# Tuning a minibinder against a RelE/ParE family toxin

The target, a type II toxin-antitoxin system RelE/ParE family toxin from a Deltaproteobacteria bacterium: MENALTHRVIMDRRVLEAAPEYVKQEARLRFEEIAEGVGNIAPDSAFWQSVRVSRLCLAVGDWSFYYVLDDETLRVTEARRK

The starting design, an 84-residue minibinder: MSDEEIEEFFEEIKELIEEELGEISEEVKEFLEEIKEYYKKKGEEQYPFSLEVKKDGEIIRINILPLSKSKKTAIVGFIYEKLQ

Backbone model:
């Protein structure tokens, strides 16, 4: 029985096509941790409001991944090689 | 998590900031050292860190929230505000 509420990690098609598979696999693991941790942050906190308007970035090796957070999803929208 | 793994994690964060800002000031270096020490000592507590820096007529707020000591995960975000 599923008891945890966790943001769903979605990678846009352009991200899936841009980065090497091993980088995407590591990125997905780290995004799943972010999604789990986000569930522990008060949604009306000042910090959370800042995060929602921020340009959010995750570095994996030589790649930078950009993402957005909404009510139930973490959507990875862009991947760039450094 | 070993000391080497923590250093690599914070080096990745530093590189992300350098890519976004074009440089790493001493102020940013000190900021990252504070977070690193907190991460080593308090790993299970999520404490938000913010630093405002001034660059090219803008104020840039760097937000970092360490999420998990054992997983090397943090939320890193940037907010830009124009001065004039």
């Amino acid at each position: 029985m599923e008891n945890a509420l966790t943001h769903r990690v979605i990678m846009d098609r352009r991200v899936l096509e841009a980065a090497p598979e091993y980088v995407k696999q590591e990125a997905r693991l780290r995004f799943e941790e972010i999604a789990e941790g986000v569930g522990n942050i008060a949604p009306d906190s000042a910090f959370w409001q800042s995060v929602r308007v921020s340009r959010l970035c995750l570095a994996v090796g030589d790649w930078s991944f950009y993402y957005v957070l909404d009510d139930e999803t973490l959507r990875v929208t862009e991947a760039r090689r450094k | 998590m070993s000391d080497e793994e923590i250093e690599e994690f914070f080096e990745e964060i530093k590189e992300l900031i350098e890519e976004e800002l074009g440089e790493i000031s001493e102020e940013v270096k000190e900021f990252l050292e504070e977070i690193k020490e907190y991460y080593k000592k308090k790993g299970e507590e999520q404490y938000p860190f913010s630093l405002e820096v001034k660059k090219d007529g803008e104020i840039i707020r760097i937000n970092i929230l360490p999420l998990s000591k054992s997983k090397k995960t943090a939320i890193v975000g940037f907010i830009y505000e124009k001065l004039q």

The binder's third strand pairs with a target strand through backbone hydrogen bonds to target R55 and C57. Its second and third strands and the loop between them cover a largely nonpolar patch around target I34, G37 and F47. Its first helix rests on target C57 and A59, with glutamates reaching target R30, R55 and S64.

All structures and effects on binding described here are computed, not measured. Each mutant is built on and compared with the template, meaning the best design so far. Residues belong to the binder unless labelled as the target's.

## The strands and the nonpolar patch

The first mutant combines L65Q and V76I. L65, on the second strand, touches target I41 and F47, while V76, on the third, pairs its backbone with target C57. Together the changes are predicted to boost binding, and this becomes the template. Q65 keeps target F47 but leaves I41, and I76 preserves the pairing. E20 and T73 gain hydrogen bonds to target Y66 and R30 respectively, I75 replaces P48 against target F47, and I79 leaves target S50. The binder may be seated better overall, but neither change can be credited alone.

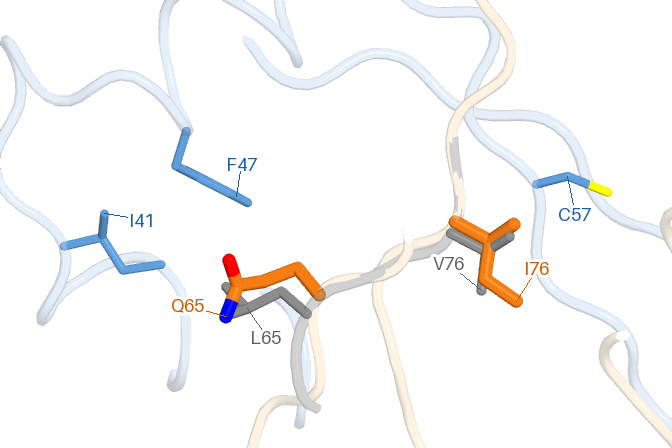
L65Q and V76I near target I41, F47 and C57, with old side chains gray, new ones orange and target residues blue. These views use one predicted model apiece and draw its polar contacts as dashes; the text counts only contacts that most of the models share.

L67K alters a loop leucine lying against target E33 and I34. Predicted affinity is far lower, and the binder has no reliable placement. Although target E33 offers an opposite charge, the spot probably needs a nonpolar side chain to cover target I34.

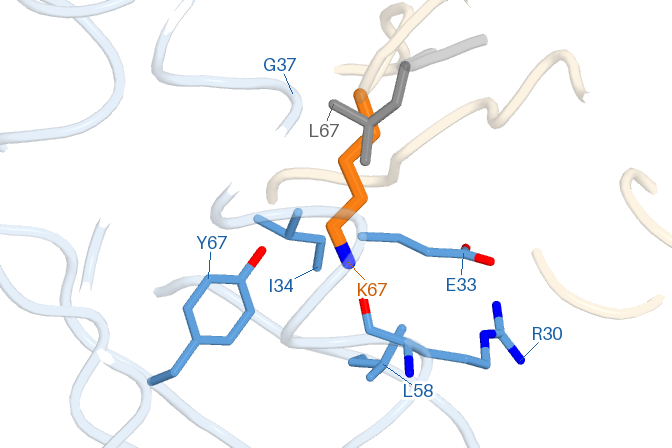
L67K laid onto the template's pose, with target R30, E33, I34, G37, L58 and Y67.

Next come E44F, at a loop position with no lasting target contact, and F78Y, whose original residue bonds through its backbone to target R55. The pair is predicted to diminish binding sharply. F44 still finds no steady partner, Y78 keeps the backbone bond and leans on target R55, and L16 reaches target A59. These contacts do not explain the loss.

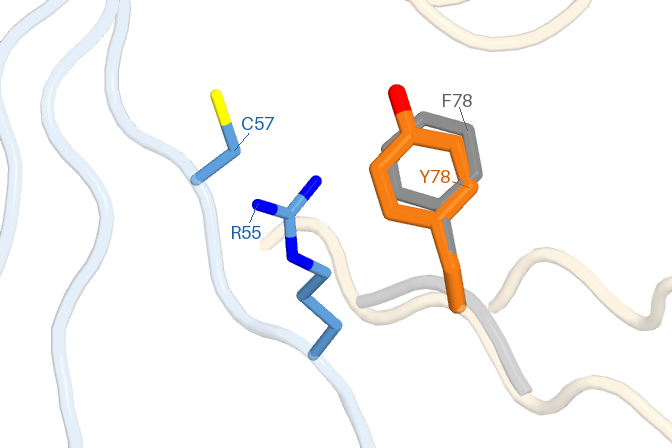
F78Y beside target R55 and C57.

G77E adds a side chain where a third-strand glycine only grazes target S54, R55 and L56. Predicted affinity is lower. E77 hydrogen-bonds to target S50 and S54 and presses against S54 and L56; F78 gains target C57, but I79 loses target V53. Fitting a charged group into this space may cost more than the new bonds repay.

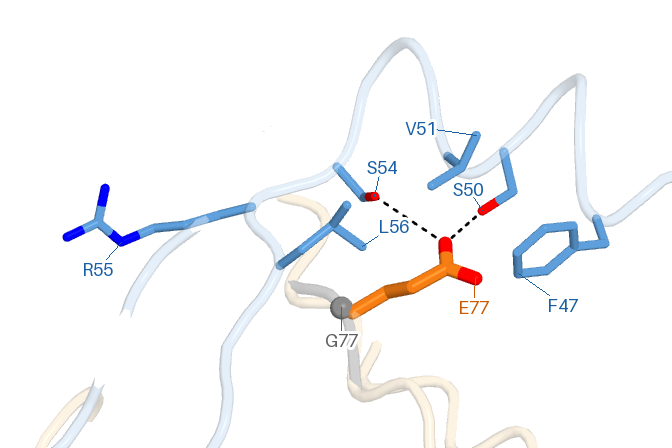
G77E among target F47, S50, V51, S54, R55 and L56.

## Around target R30 and I34

In the first helix, E12D shortens a glutamate that forms a salt bridge with target R30. It comes with K72E, which reverses a loop charge at the edge of the same arginine. The result is lower predicted affinity. D12 sits against target A59 without the bridge, E72 stays marginal, and T73 loses its bond to target R30. Aspartate may simply be too short, though its effect is not isolated.

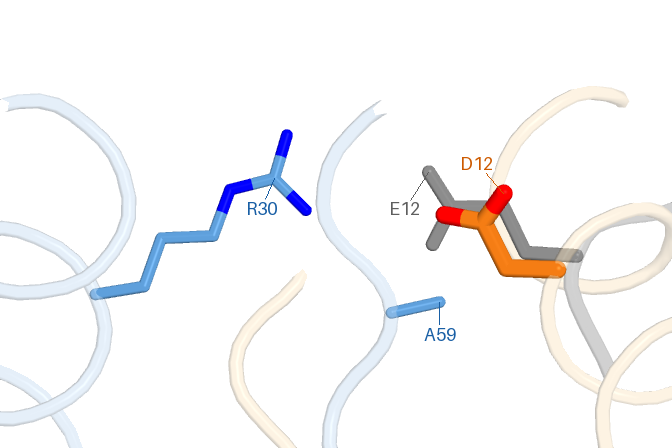
E12D with target R30 and A59.

L67Y and I75L alter residues that share target I34, with L67 also touching target E33 and I75 target F47. This mutant is predicted to diminish binding greatly. Both positions keep their partners, Y67 adds target G37 and L16 adds target A59, while T73 loses its bond to target R30. So similar a set of contacts explains little; the ring or the altered branching may fit poorly.

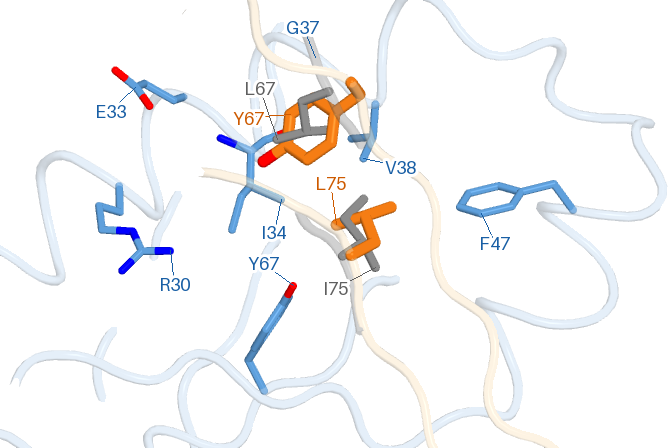
L67Y and I75L with target R30, E33, I34, G37, V38, F47 and Y67.

## The paired strand and its flanks

I76Q replaces the isoleucine whose backbone pairs with target C57. Predicted affinity is much lower, and no dependable complex emerges. Glutamine has the same backbone groups, but valine and isoleucine are nonpolar and beta-branched, so they probably hold the strand in shape better.

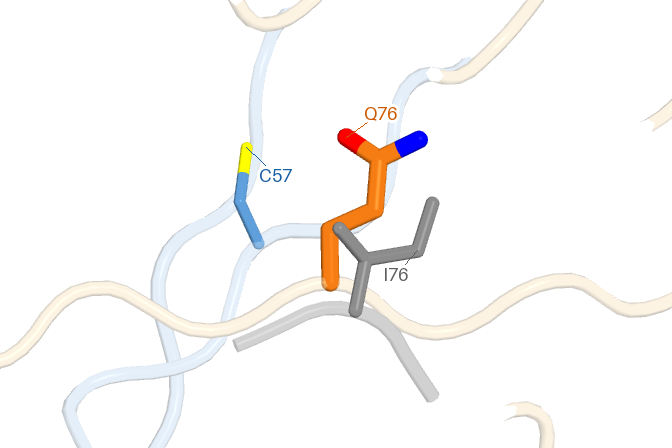
I76Q opposite target C57.

Farther along the strand, I79N changes a side chain resting on target V53 and S54. Predicted affinity is about the same, so the template stays. N79 hydrogen-bonds to the backbone of target V53, and E12 gains target A59 and G61. Meanwhile E15 nears the like charge of target D62, and T73 loses its bonds to target R30 and E33 and its contact with I34. Gains and losses plausibly cancel.

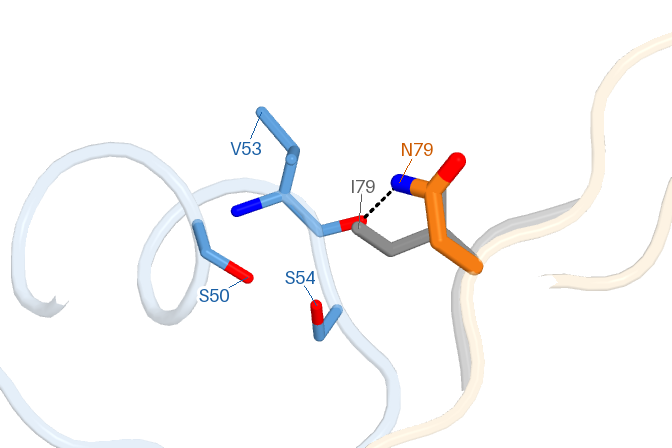
I79N near target S50, V53 and S54.

E20L is paired with L67F. E20, in the first helix, makes a salt bridge with target R55 and a hydrogen bond to Y66, and L67 meets target E33 and I34. The changes are predicted to diminish binding severely, leaving the pose uncertain. Leucine cannot make either polar interaction, and phenylalanine may crowd the loop; either could be responsible.

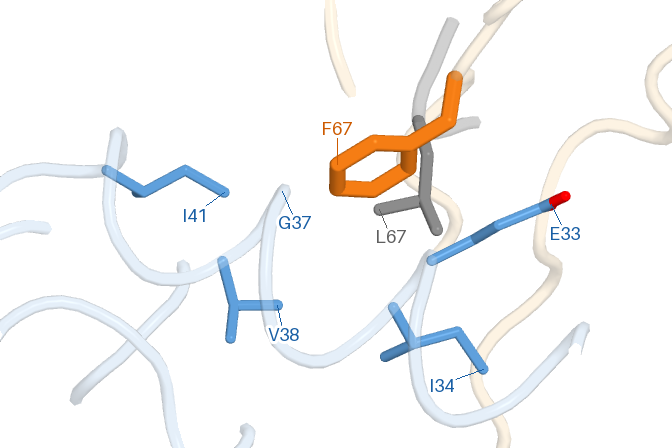
L67F with target E33, I34, G37, V38 and I41.

L67I moves the branch point of the leucine on target E33 and I34, while G77A adds a methyl group where glycine skims target S54, R55 and L56. Predicted affinity comes out lower. I67 retains only target I34, and A77 still makes little contact. L16 gains target A59 and F78 gains target C57, but T73 loses its bond to target R30 and I79 leaves target V53. That last loss also accompanies G77E, suggesting that a side chain at 77 nudges the strand.

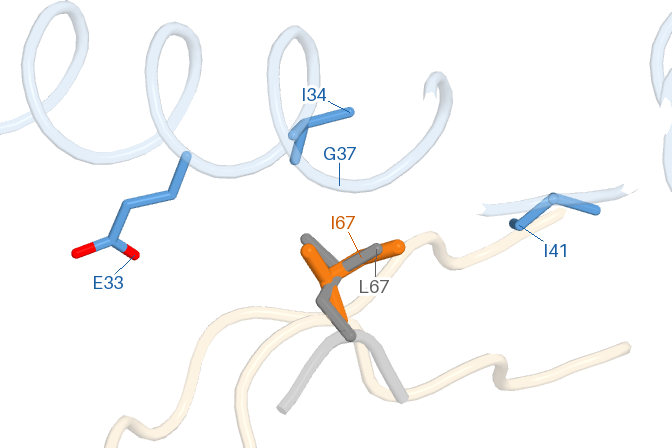
L67I with target E33, I34, G37 and I41.

Back on the first helix, L16F enlarges the residue covering target C57, and E20D shortens the one reaching target R55 and Y66. Predicted affinity is far lower, with no trustworthy pose. A bulkier core residue could lift the helix just as the acid loses reach, though the effects cannot be separated.

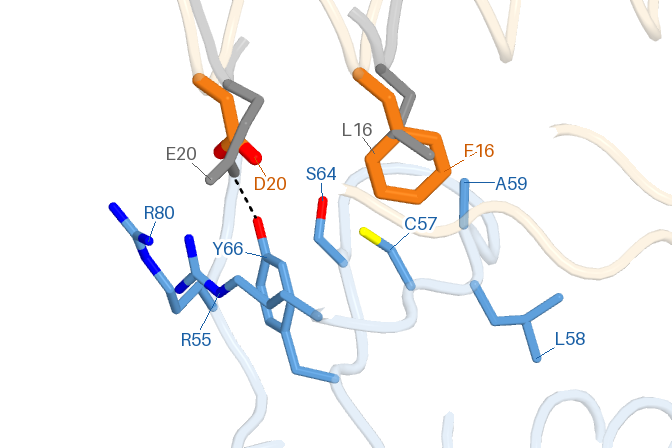
L16F and E20D with target R55, C57, L58, A59, S64, Y66 and R80.

## The face over the target's helices

N63D puts a charge on a second-strand residue that hydrogen-bonds to target S50 in the template. The change is predicted to diminish binding. D63 keeps that bond, so the contacts give no explanation. One possibility is the greater cost of stripping water from a carboxylate.

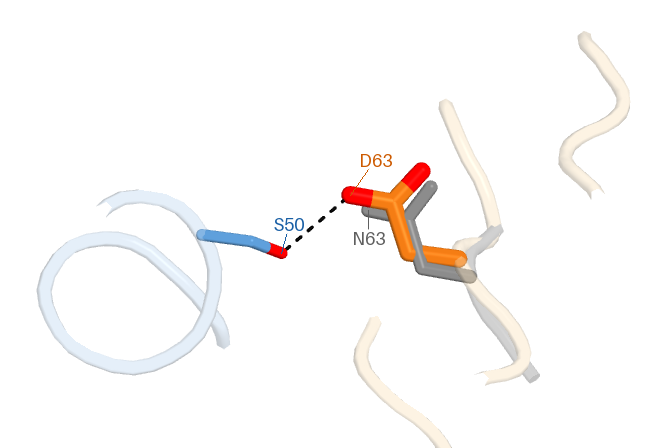
N63D beside target S50.

Q65V changes the neighbor that lies against target F47. Predicted affinity is essentially unchanged, and Q65 stays in the template. V65 keeps the contact; E12, L16 and K72 gain target G61, A59 and R30 respectively, while T73 loses its bond to target R30. The glutamine amide therefore seems dispensable.

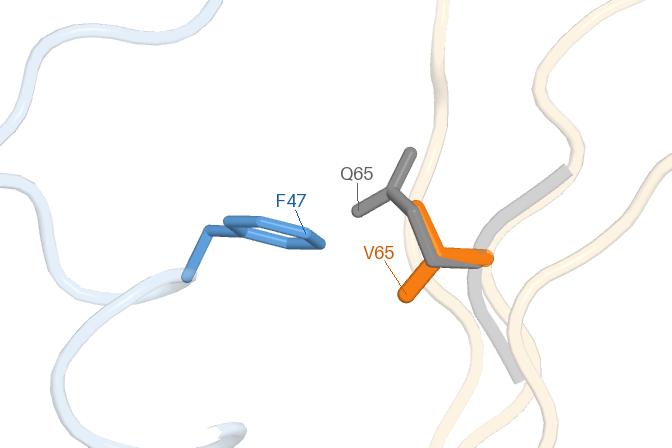
Q65V beside target F47.

K71L replaces a loop lysine with no persistent target contact in this template. It is predicted to diminish binding strongly, and the binder cannot be placed with confidence. The template's contacts do not account for this. Lysine may support the loop's shape or offer a favorable charge near target E33, which it touches in the starting design.

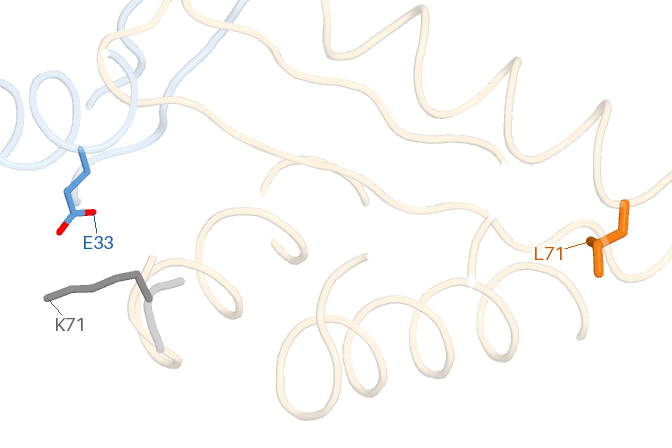
K71L laid onto the template's pose, with target E33.

I75V trims a methyl group from the third-strand residue touching target I34 and F47. Predicted affinity is higher, and this mutant becomes the template, carrying Q65 and I76 with it. V75 keeps target F47 and gives up I34. L16 gains target A59 and F78 gains target C57, while T73 loses its bond to target R30. Those same shifts occur with L67I and G77A, so they cannot be the whole reason. A smaller side chain that remains beta-branched may let the sheet settle more comfortably.

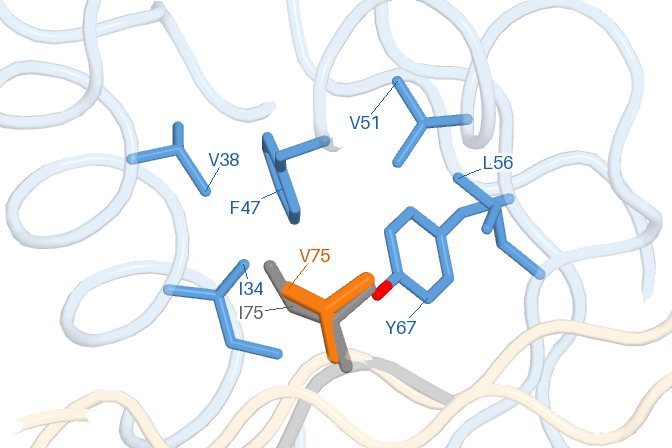
I75V among target I34, V38, F47, V51, L56 and Y67.

## From the paired strand to the rim

F78E replaces a ring that now lies on target C57, at a position whose backbone bonds to target R55. Predicted affinity is much lower, and the complex has no well-defined pose. The likely cause is trading nonpolar cover for a charge beside the strand pairing.

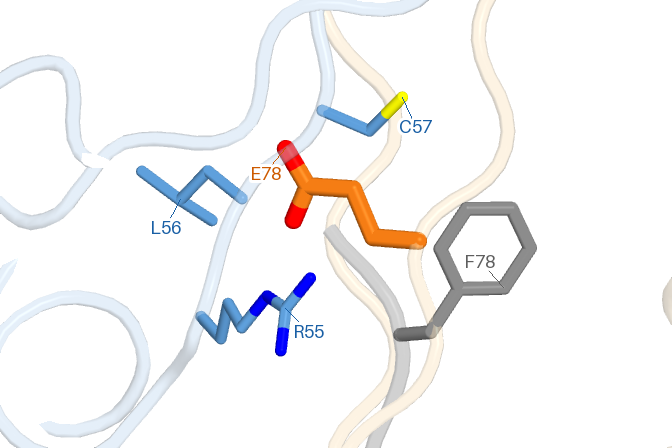
F78E with target R55, L56 and C57.

E19N and N63L each alter a hydrogen-bonding residue: E19 in the first helix bonds to target S64, and N63 to target S50. The combination is predicted to diminish binding. N19 only brushes target S64 and K82, L63 hardly reaches target S50, V51 and S54, and F78 comes off target C57. Losing the serine bonds probably matters, in unknown proportions.

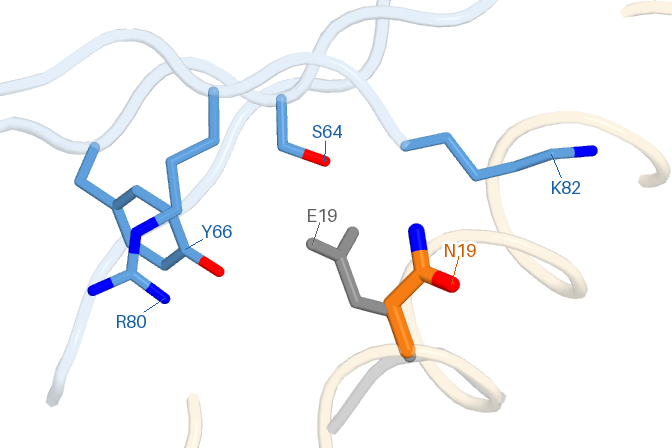
E19N near target S64, Y66, R80 and K82.

L67R and K71I both fall in the loop. In this template L67 covers target I34, G37 and V38, and K71 lies along target E33 in a salt bridge. Predicted affinity is far lower, without a credible pose. The mutant presumably puts charge on the nonpolar patch while removing a useful one, in line with L67K and K71L individually.

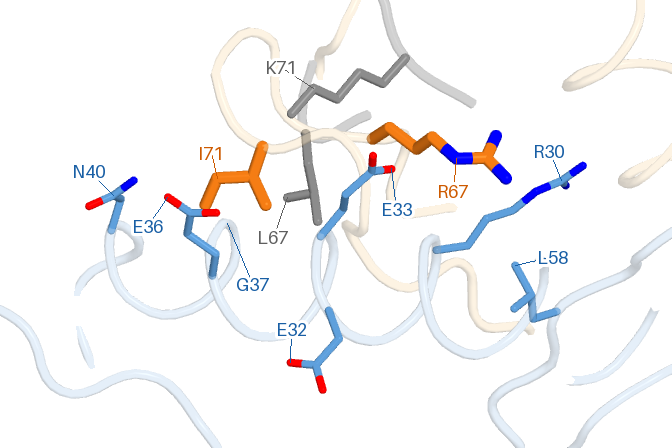
L67R and K71I laid onto the template's pose, with target R30, E32, E33, E36, G37, N40 and L58.

## The whole interface

The best design carries L65Q, I75V and V76I, and its predicted affinity is far higher than the starting design's: MSDEEIEEFFEEIKELIEEELGEISEEVKEFLEEIKEYYKKKGEEQYPFSLEVKKDGEIIRINIQPLSKSKKTAVIGFIYEKLQ

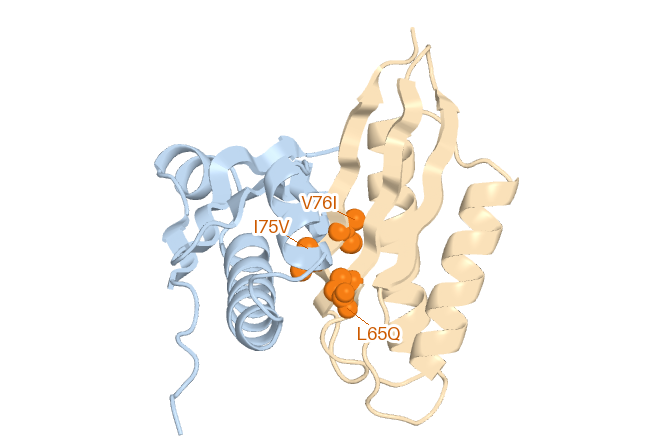
The final complex, with the target pale blue, the binder pale orange and side chains that differ from the start as orange spheres.

The predictions favor a binder strand paired with target R55 and C57, with valine at 75, a nonpolar beta-branched residue at 76, glycine at 77 and phenylalanine at 78. In the loop, they favor leucine at 67 over target I34, G37 and V38, and lysine at 71 beside target E33. Position 63 does best with a neutral hydrogen-bonding partner for target S50.

On the helix, the favored arrangement is L16 over target C57 and A59, with glutamates at 12, 19 and 20 reaching target R30, S64, R55 and Y66, although that evidence comes from paired changes. There is more freedom at 65, which accepts glutamine or valine, and at 79, which accepts isoleucine or asparagine. The predictions argue against positive charge at 67, acids at 63, 77 or 78, glutamine at 76 and a nonpolar residue at 71. Less certainly, they also disfavor rings at 16 or 67 and shorter acids on the helix.